# Nanobody designs against Comamonas polyhydroxyalkanoic acid synthase

The target was polyhydroxyalkanoic acid synthase from Comamonas.

Target sequence, possibly a single domain: MSQILIERQHALGLPVVRQHAQTWASKASDKFGVQCRYEAGDQQDVLHFEGNGIEGQLHVTETQLRLQAQLGFLAAMFQDQIEAKLNAQFDEMLQAA

Starting nanobody, numbered sequentially along the chain: QVQLVESGGGLVQAGGSLRLSCAASGFTFSTNSMWWYRQAPGKEREWVAAISSDGGSTWYADSVKGRFTISRDNAKNTVYLQMNSLKPEDTAVYYCNVVLRTSTGRYVDYWGQGTQVTVSA

In silico complex, binder last:
């Protein structure tokens, strides 16, 4: 089973990190060829994504980002590079801009 | 220093073919996967294809599957994209890409300057 799990702590607060996550969803849709659906909640937002043999969720809270992705057979052969690209994007997302 | 140089773009009629090349230097090509992306006017850069370091595994975006073929020649440090059955929606600047691990353990994407592909109706 090929799975990516990335967890990040942040001090941005939910209103700010929500804006960043929605921006990331638009970019991830193009960069990974996935369809995204964003669900805002009271204490947690969930971004769902799927396409090109990738599916998963990004959970967005007051203090944490948590990504879980399952990779299909072909995508799994590139797991290290997919994870590296995701980590670089999360580094960029959590930097003050 | 890492360099990626794309070539082979041009103007082609719909239904035609082009072969893109990307010459790589400044890193160990044979141990790294290579990637193609494209960016159409007014759109974000999107993934097209990937190839494993030994060339044994390939992975394609749904929009190009069956029409494009990625390949590599590790003796020449070059990755290729054969594009067949081209459509006007394939019009874009095409970029090759590698992600490398730095000495600090961080990963960095490197991009070429791109080559323009224009597909006329």
């Amino acid at each position: 089973m090929s799975q990516i799990l990335i967890e990040r702590q942040h001090a941005l607060g939910l209103p700010v990190v929500r804006q960043h996550a929605q921006t990331w969803a638009s970019k991830a849709s193009d960069k990974f060829g996935v369809q995204c659906r964003y669900e805002a909640g009271d204490q947690q937002d969930v971004l769902h994504f799927e396409g090109n043999g990738i599916e998963g969720q990004l959970h967005v809270t007051e203090t944490q980002l948590r990504l879980q992705a399952q990779l299909g057979f072909l995508a799994a052969m590139f797991q290290d590079q997919i994870e590296a690209k995701l980590n670089a994007q999360f580094d960029e997302m959590l930097q003050a801009a | 220093q890492v360099q990626l140089v794309e070539s082979g773009g041009g103007l082609v009629q719909a239904g035609g073919s082009l072969r893109l090349s990307c010459a790589a230097s400044g890193f160990t090509f044979s141990t790294n996967s290579m990637w193609w992306y494209r960016q159409a006017p007014g759109k974000e850069r999107e993934w097209v294809a990937a190839i494993s370091s030994d060339g044994g595994s390939t992975w394609y975006a749904d929009s190009v599957k069956g029409r494009f073929t990625i390949s590599r020649d590790n003796a020449k440090n070059t990755v290729y994209l054969q594009m067949n059955s081209l459509k006007p929606e394939d019009t874009a600047v095409y970029y090759c890409n590698v992600v490398l691990r730095t000495s600090t353990g961080r990963y960095v994407d490197y991009w070429g300057q791109g080559t323009q592909v224009t597909v006329s109706a």

All structures and binding effects described here were predicted by computation rather than measured experimentally.

## Design 1

The starting nanobody, the first template, received valine in place of Ile51, glutamate in place of Asn97 and isoleucine in place of Val99. Ile51 had grazed target Phe78, Asn97 had hydrogen-bonded to target Lys85, and Val99 had rested against target Ala84 and Lys85. In predicted binding, the design matched the template, which was kept. Glu97 formed a salt bridge with target Lys85 and the other contacts persisted, so the mutations were either neutral or offset one another.

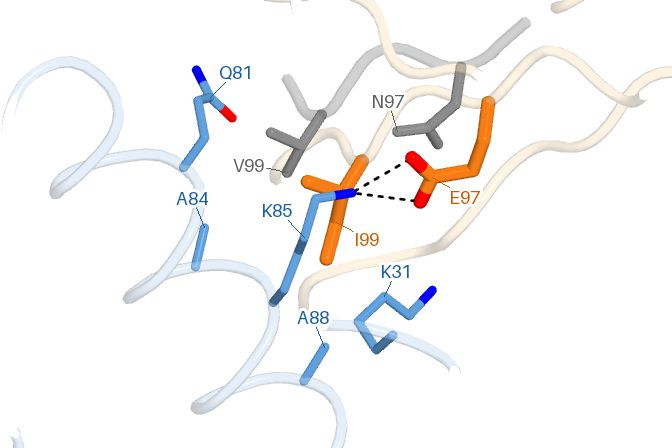
Isoleucine in place of Val99 and glutamate in place of Asn97 (old gray, new orange), with target Gln81, Ala84 and Lys85 (blue). Each close-up shows one of several predicted models, with close polar atoms joined by dashes; the description keeps to bonds found in a majority of the models.

## Design 2

Serine was introduced in place of Thr31, a CDR1 residue without stable target contacts. The variant ranked about equally with the template for predicted binding and was not adopted. Ser31 also lacked stable contacts, which probably explained the tolerance.

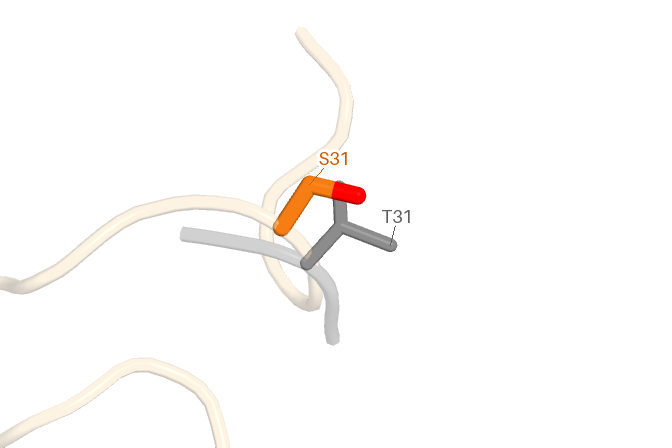
Serine in place of Thr31, with no target residue close enough to show.

## Design 3

This design carried glutamate in place of Trp35, valine in place of Ala50 and tryptophan in place of Thr58. Trp35 had contacted target Phe78, Gln81 and Lys85, Ala50 had met target Phe78, and Thr58 had brushed target Leu74 and Phe78. Predicted binding was worse than the template's. Val50 still met target Phe78 and Trp58 grazed it, but Glu35 contacted only target Gln81, forming a hydrogen bond. Loss of the broad indole surface may have contributed.

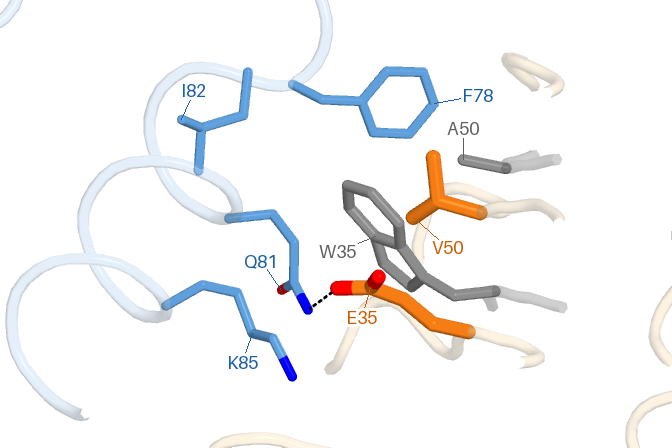
Glutamate in place of Trp35 and valine in place of Ala50, with target Phe78, Gln81 and Lys85.

## Design 4

Glutamine was placed at Trp35, phenylalanine at Ala50 and aspartate at Trp59. All three original residues had contacted target Phe78. Trp59 had also covered target Asn52, Ile54, Leu74, Ala75 and Ile82, hydrogen-bonding to the backbone of that asparagine. Modelled binding was greatly reduced, and no reliable complex emerged. A charge against this hydrophobic patch was one plausible cause, and crowding by Phe50 another.

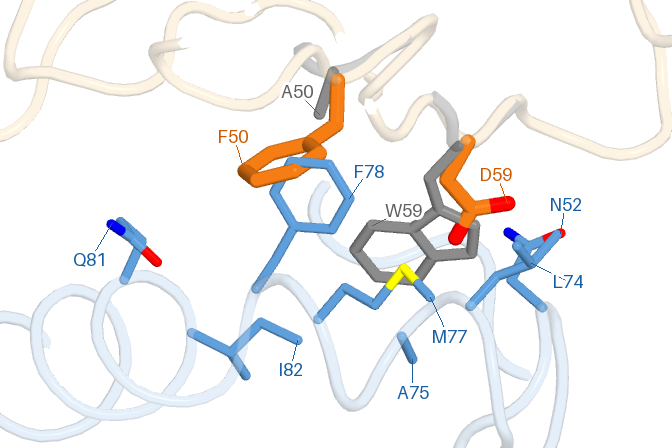
Aspartate in place of Trp59 and phenylalanine in place of Ala50, overlaid on the template pose near target Asn52, Leu74 and Phe78.

## Design 5

Alanine was tested in place of Val99, which had lain against target Ala84 and Lys85. The variant was expected to bind less well than the template. Ala99 only skimmed target Gln81 and Lys85, suggesting that it was too short to pack against the helix.

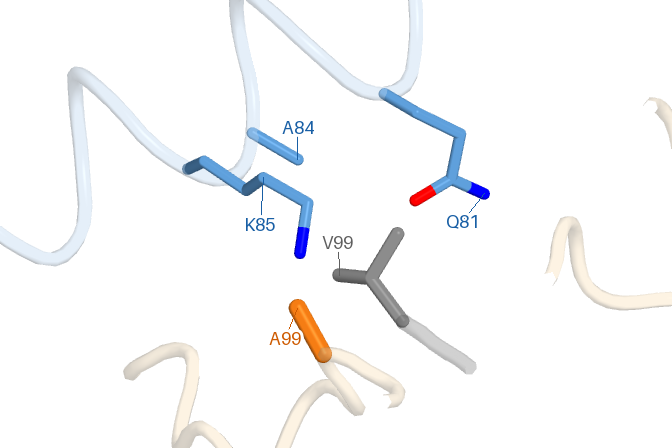
Alanine in place of Val99, with target Gln81, Ala84 and Lys85.

## Design 6

The mutations were asparagine in place of Ser33, threonine in place of Ile51 and isoleucine in place of Thr58. Ser33 had contacted target Phe78 and Gln81, while the other two were peripheral. This set underperformed the template in predicted binding. Asn33 kept target Gln81 but lost Phe78, a possible cause given that the light contacts at positions 51 and 58 persisted.

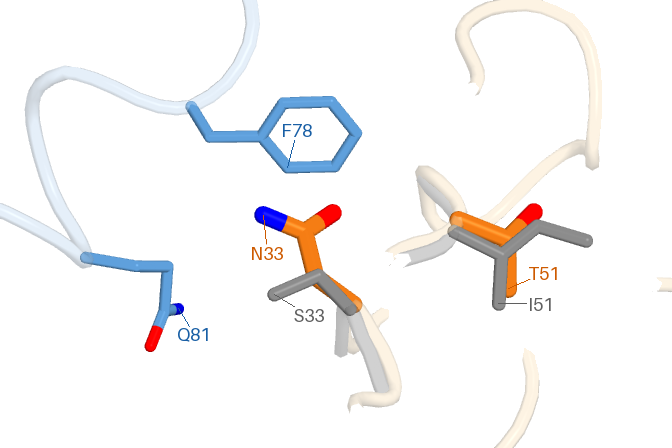
Asparagine in place of Ser33 and threonine in place of Ile51, with target Phe78 and Gln81.

## Design 7

This design combined threonine in place of Ser33, tyrosine in place of Ser57 and alanine in place of the peripheral Thr58. Ser33 had touched target Phe78 and Gln81, and Ser57 target Met77 and Phe78. The variant ranked higher for predicted binding and became the template.

Tyr57 additionally reached target Phe73 and Leu74, while positions 33 and 58 kept their partners. Nanobody Trp35 and Trp47 also gained contact with target Phe32. The tyrosine ring plausibly helped by covering more hydrophobic surface, although no mutation was tested alone.

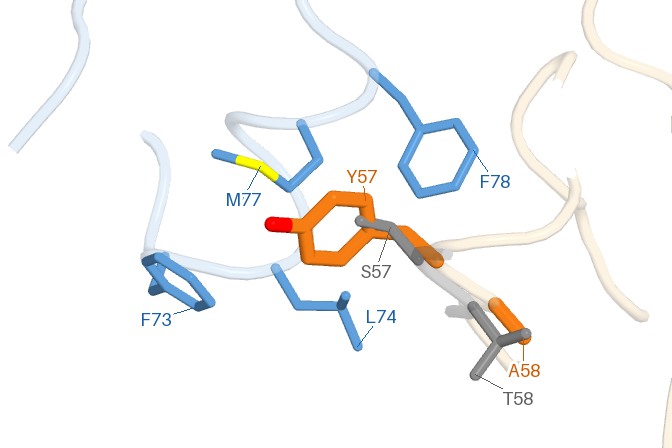
Tyrosine in place of Ser57 and alanine in place of Thr58, with target Phe73, Leu74, Met77 and Phe78.

## Design 8

Glutamate alone was introduced in place of Asn97, a hydrogen-bond partner of target Lys85. Computed binding was weaker than the template's. Glu97 formed a salt bridge with that lysine, nanobody Asp109 gained one with target Lys31, and nanobody Trp35 hydrogen-bonded to target Gln81. However, nanobody Trp35 and Trp47 lost target Phe32, and Val99 lost target Ala84. The lost packing apparently outweighed the polar gains.

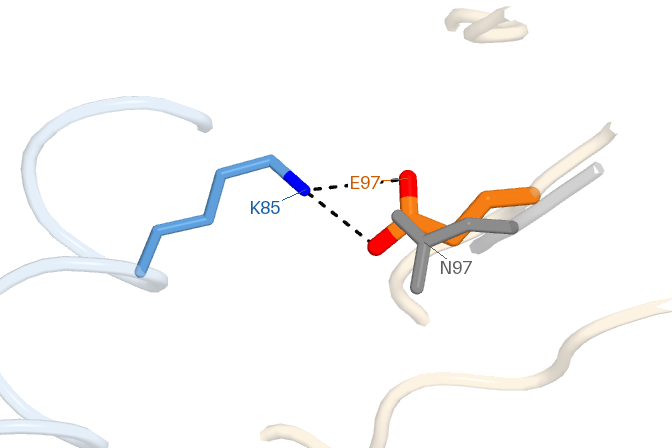
Glutamate in place of Asn97, with target Lys85.

## Design 9

Tyrosine was tested in place of Asp109, which had formed a salt bridge with target Lys85. Predicted binding fell sharply, and the nanobody could not be placed with confidence. A bulky neutral ring probably could not replace the charge pairing.

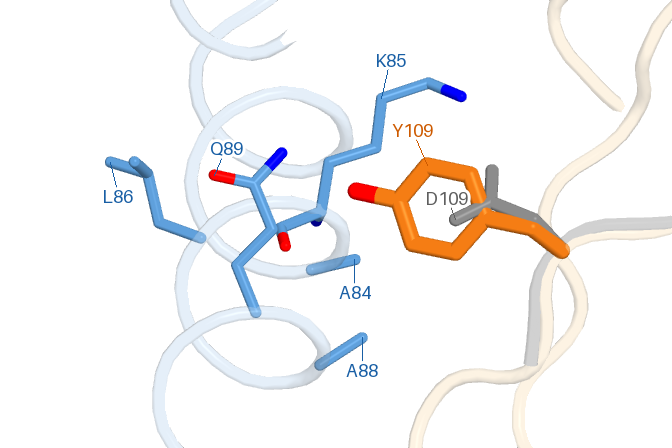
Tyrosine in place of Asp109, overlaid on the template pose near target Lys85, Ala88 and Gln89.

## Design 10

Glutamine was introduced in place of Val99, which had contacted target Ala84 and Lys85. The variant was expected to bind far worse than the template and gave no dependable pose. A polar amide was probably ill suited to the alanine methyl group and the lysine's hydrocarbon stem.

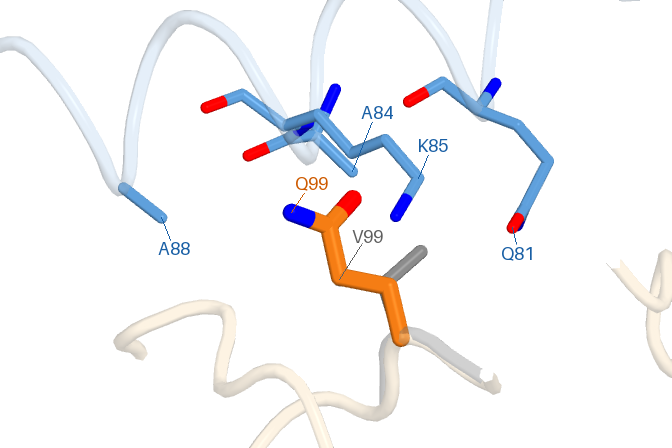
Glutamine in place of Val99, overlaid on the template pose near target Ala84 and Lys85.

## Design 11

Glutamine in place of Asn97 lengthened the amide side chain that had hydrogen-bonded to target Lys85. The mutant underperformed the template in predicted binding. The hydrogen bond survived, but nanobody Val99 lost target Ala84, as in design 8. Extra length at position 97 may have disturbed the neighbouring valine's packing.

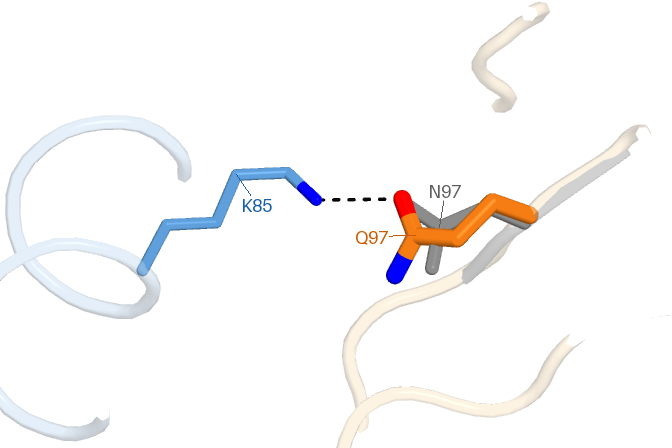
Glutamine in place of Asn97, with target Lys85.

## Design 12

The design carried arginine in place of Tyr57, alanine in place of Val99 and histidine in place of Arg106. Tyr57 had covered target Phe73, Leu74, Met77 and Phe78, Val99 had met target Ala84 and Lys85, and Arg106 had formed a salt bridge with target Asp91. The variant ranked far below the template for predicted binding, with no reliable pose. Ala99 had already been unfavorable alone, and losing the aromatic ring and the charge pair may have compounded its effect.

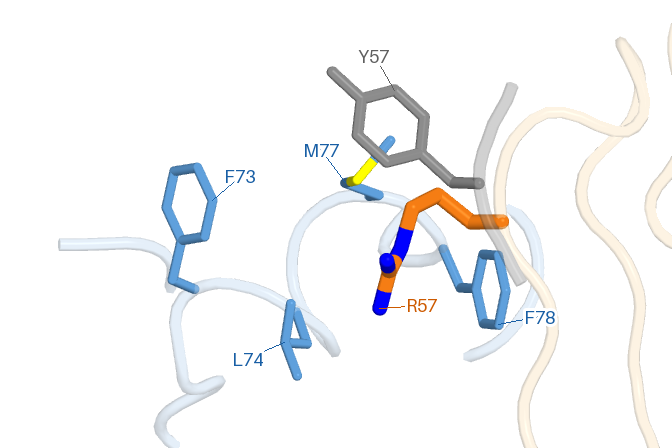
Arginine in place of Tyr57, with target Phe73, Leu74, Met77 and Phe78.

## Design 13

Isoleucine was introduced in place of Thr33, and asparagine in place of both Ile51 and Asp109. Thr33 had contacted target Phe78 and Gln81, Ile51 had grazed target Phe78, and Asp109 had paired with target Lys85. Predicted binding was far worse than the template's, and the arrangement of the complex was uncertain. Losing the charge at position 109 was a plausible cause, consistent with design 9, but was not isolated.

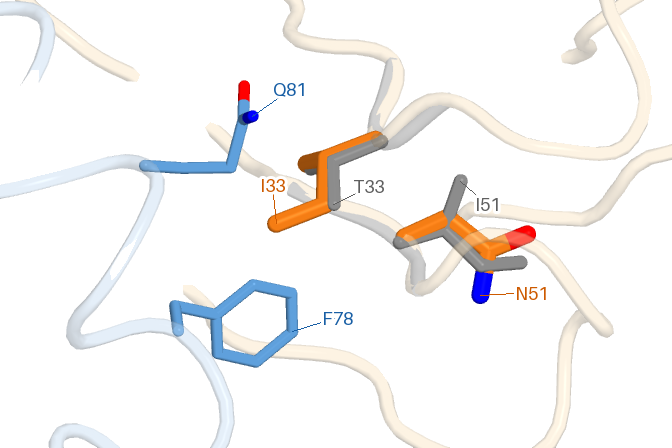
Isoleucine in place of Thr33 and asparagine in place of Ile51, overlaid on the template pose near target Phe78 and Gln81.

## Design 14

The mutations were alanine in place of Trp35, lysine in place of Arg106 and leucine in place of Tyr107. Trp35 had contacted target Phe32, Gln81 and Lys85, Arg106 had paired with target Asp91, and Tyr107 had covered target Ala84. Modelled binding was reduced, and the pose changed. Ala35 had no stable contact, Lys106 brushed target Thr63 and Gln64, and Leu107 met target His59, Thr61 and Gln64, with a backbone hydrogen bond to the last. Removing two aromatic side chains may have destabilized the original interface.

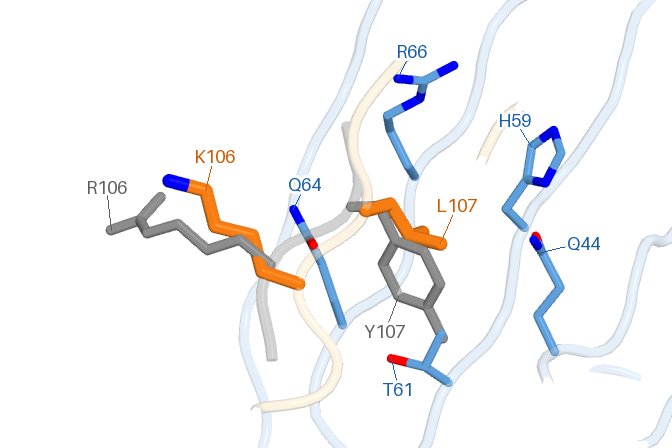
Leucine in place of Tyr107 and lysine in place of Arg106, with the template overlaid on the new pose near target His59, Thr61 and Gln64.

## Design 15

Methionine was tested in place of both Thr33 and Ile51, with glutamine in place of Asn97. Thr33 had touched target Phe78 and Gln81, Ile51 had skimmed target Phe78, and Asn97 had hydrogen-bonded to target Lys85. The variant was expected to bind far worse, and no trustworthy complex resulted. Crowding at position 33 may have added to the penalty seen for Gln97 alone.

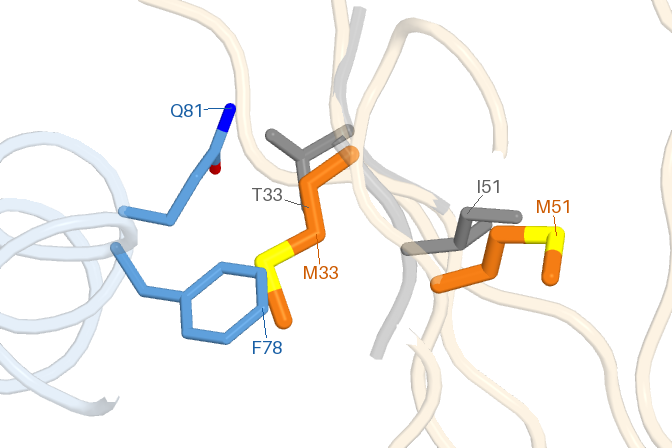
Methionine in place of Thr33 and Ile51, with target Phe78 and Gln81.

## Design 16

Isoleucine alone was introduced in place of Val99, which had rested against target Ala84 and Lys85. The design outperformed the template in predicted binding and replaced it. Ile99 kept both partners, and nanobody Trp35 gained a hydrogen bond to target Gln81. The extra carbon probably filled the space better while keeping the side chain nonpolar. In design 1, Glu97 may have masked this benefit.

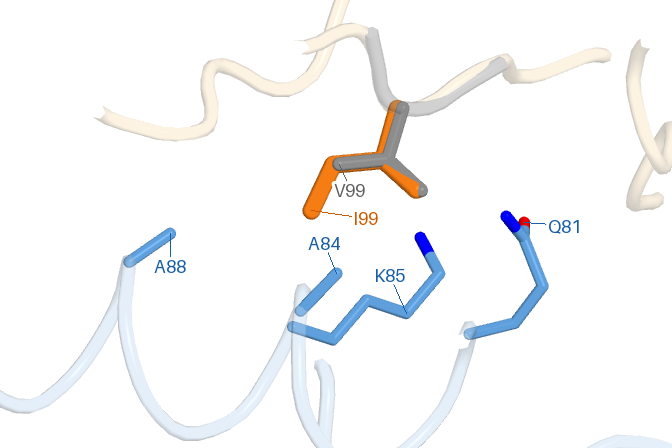
Isoleucine in place of Val99, with target Gln81, Ala84, Lys85 and Ala88.

## Design 17

Leucine alone was tested in place of Tyr107, which had covered target Ala84. Against the new template, the variant ranked far lower for predicted binding and could not be positioned reliably. A flat ring may suit the surface around the small alanine, although this one contact did not fully explain so large a loss.

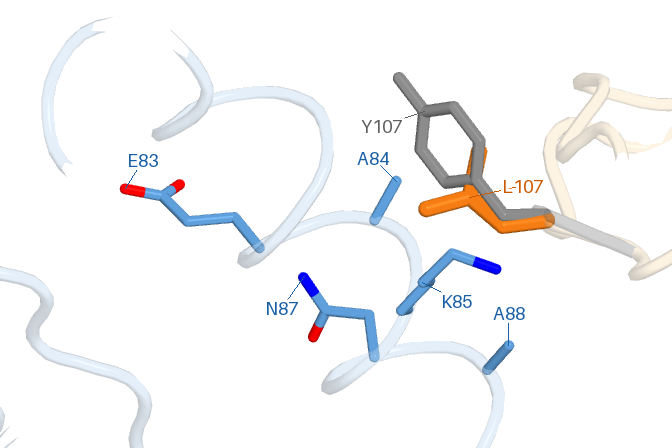
Leucine in place of Tyr107, overlaid on the template pose near target Ala84, Asn87 and Ala88.

## Design 18

Arginine was introduced in place of Thr33, which had sat against target Phe78 and Gln81. Computed binding was far worse than the template's, with no well-defined pose. The long, charged side chain probably did not fit a site that had accepted serine and threonine.

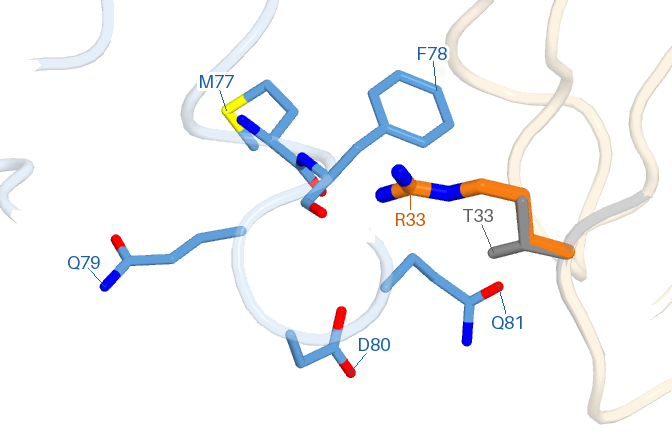
Arginine in place of Thr33, overlaid on the template pose near target Phe78 and Gln81.

## Final design and target preferences

Design 16 was the best overall, with predicted binding far better than that of the starting nanobody and a confidently modelled interface. It carried Thr33, Tyr57 and Ala58 from design 7, together with Ile99.

Final sequence: QVQLVESGGGLVQAGGSLRLSCAASGFTFSTNTMWWYRQAPGKEREWVAAISSDGGYAWYADSVKGRFTISRDNAKNTVYLQMNSLKPEDTAVYYCNVILRTSTGRYVDYWGQGTQVTVSA

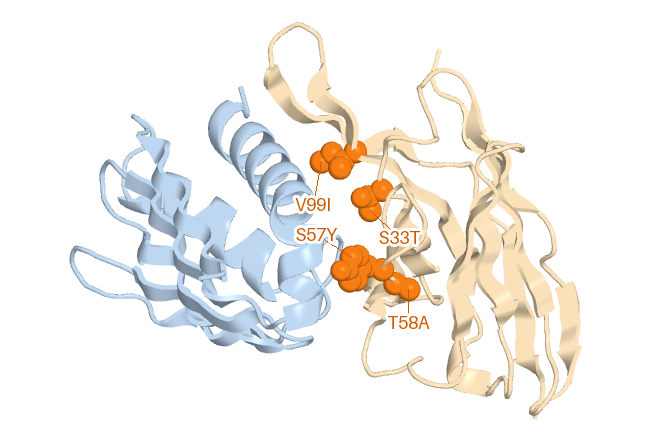
The final complex, with the target pale blue, the nanobody pale orange and the mutated side chains as orange spheres.

The predictions favored aromatic coverage of the target's hydrophobic patch around Leu74 and Phe78, supplied by nanobody Tyr57 and Trp59, with Trp35 against target Phe32, Gln81 and Lys85. These three nanobody positions were changed only alongside others, so their individual importance remained an inference. Position 33 appeared to need a small residue such as serine or threonine.

In CDR3, the predictions favored a short amide at 97 and a negative charge at 109, both directed at target Lys85. Against target Ala84, they favored tyrosine at 107 and a branched hydrophobic residue at 99, preferably isoleucine. Nanobody Arg106 added a salt bridge with target Asp91.

They disfavored arginine at 33, longer side chains at 97, small or polar residues at 99, leucine at 107 and loss of the charge at 109. New salt bridges brought no predicted benefit when they came at the expense of packing.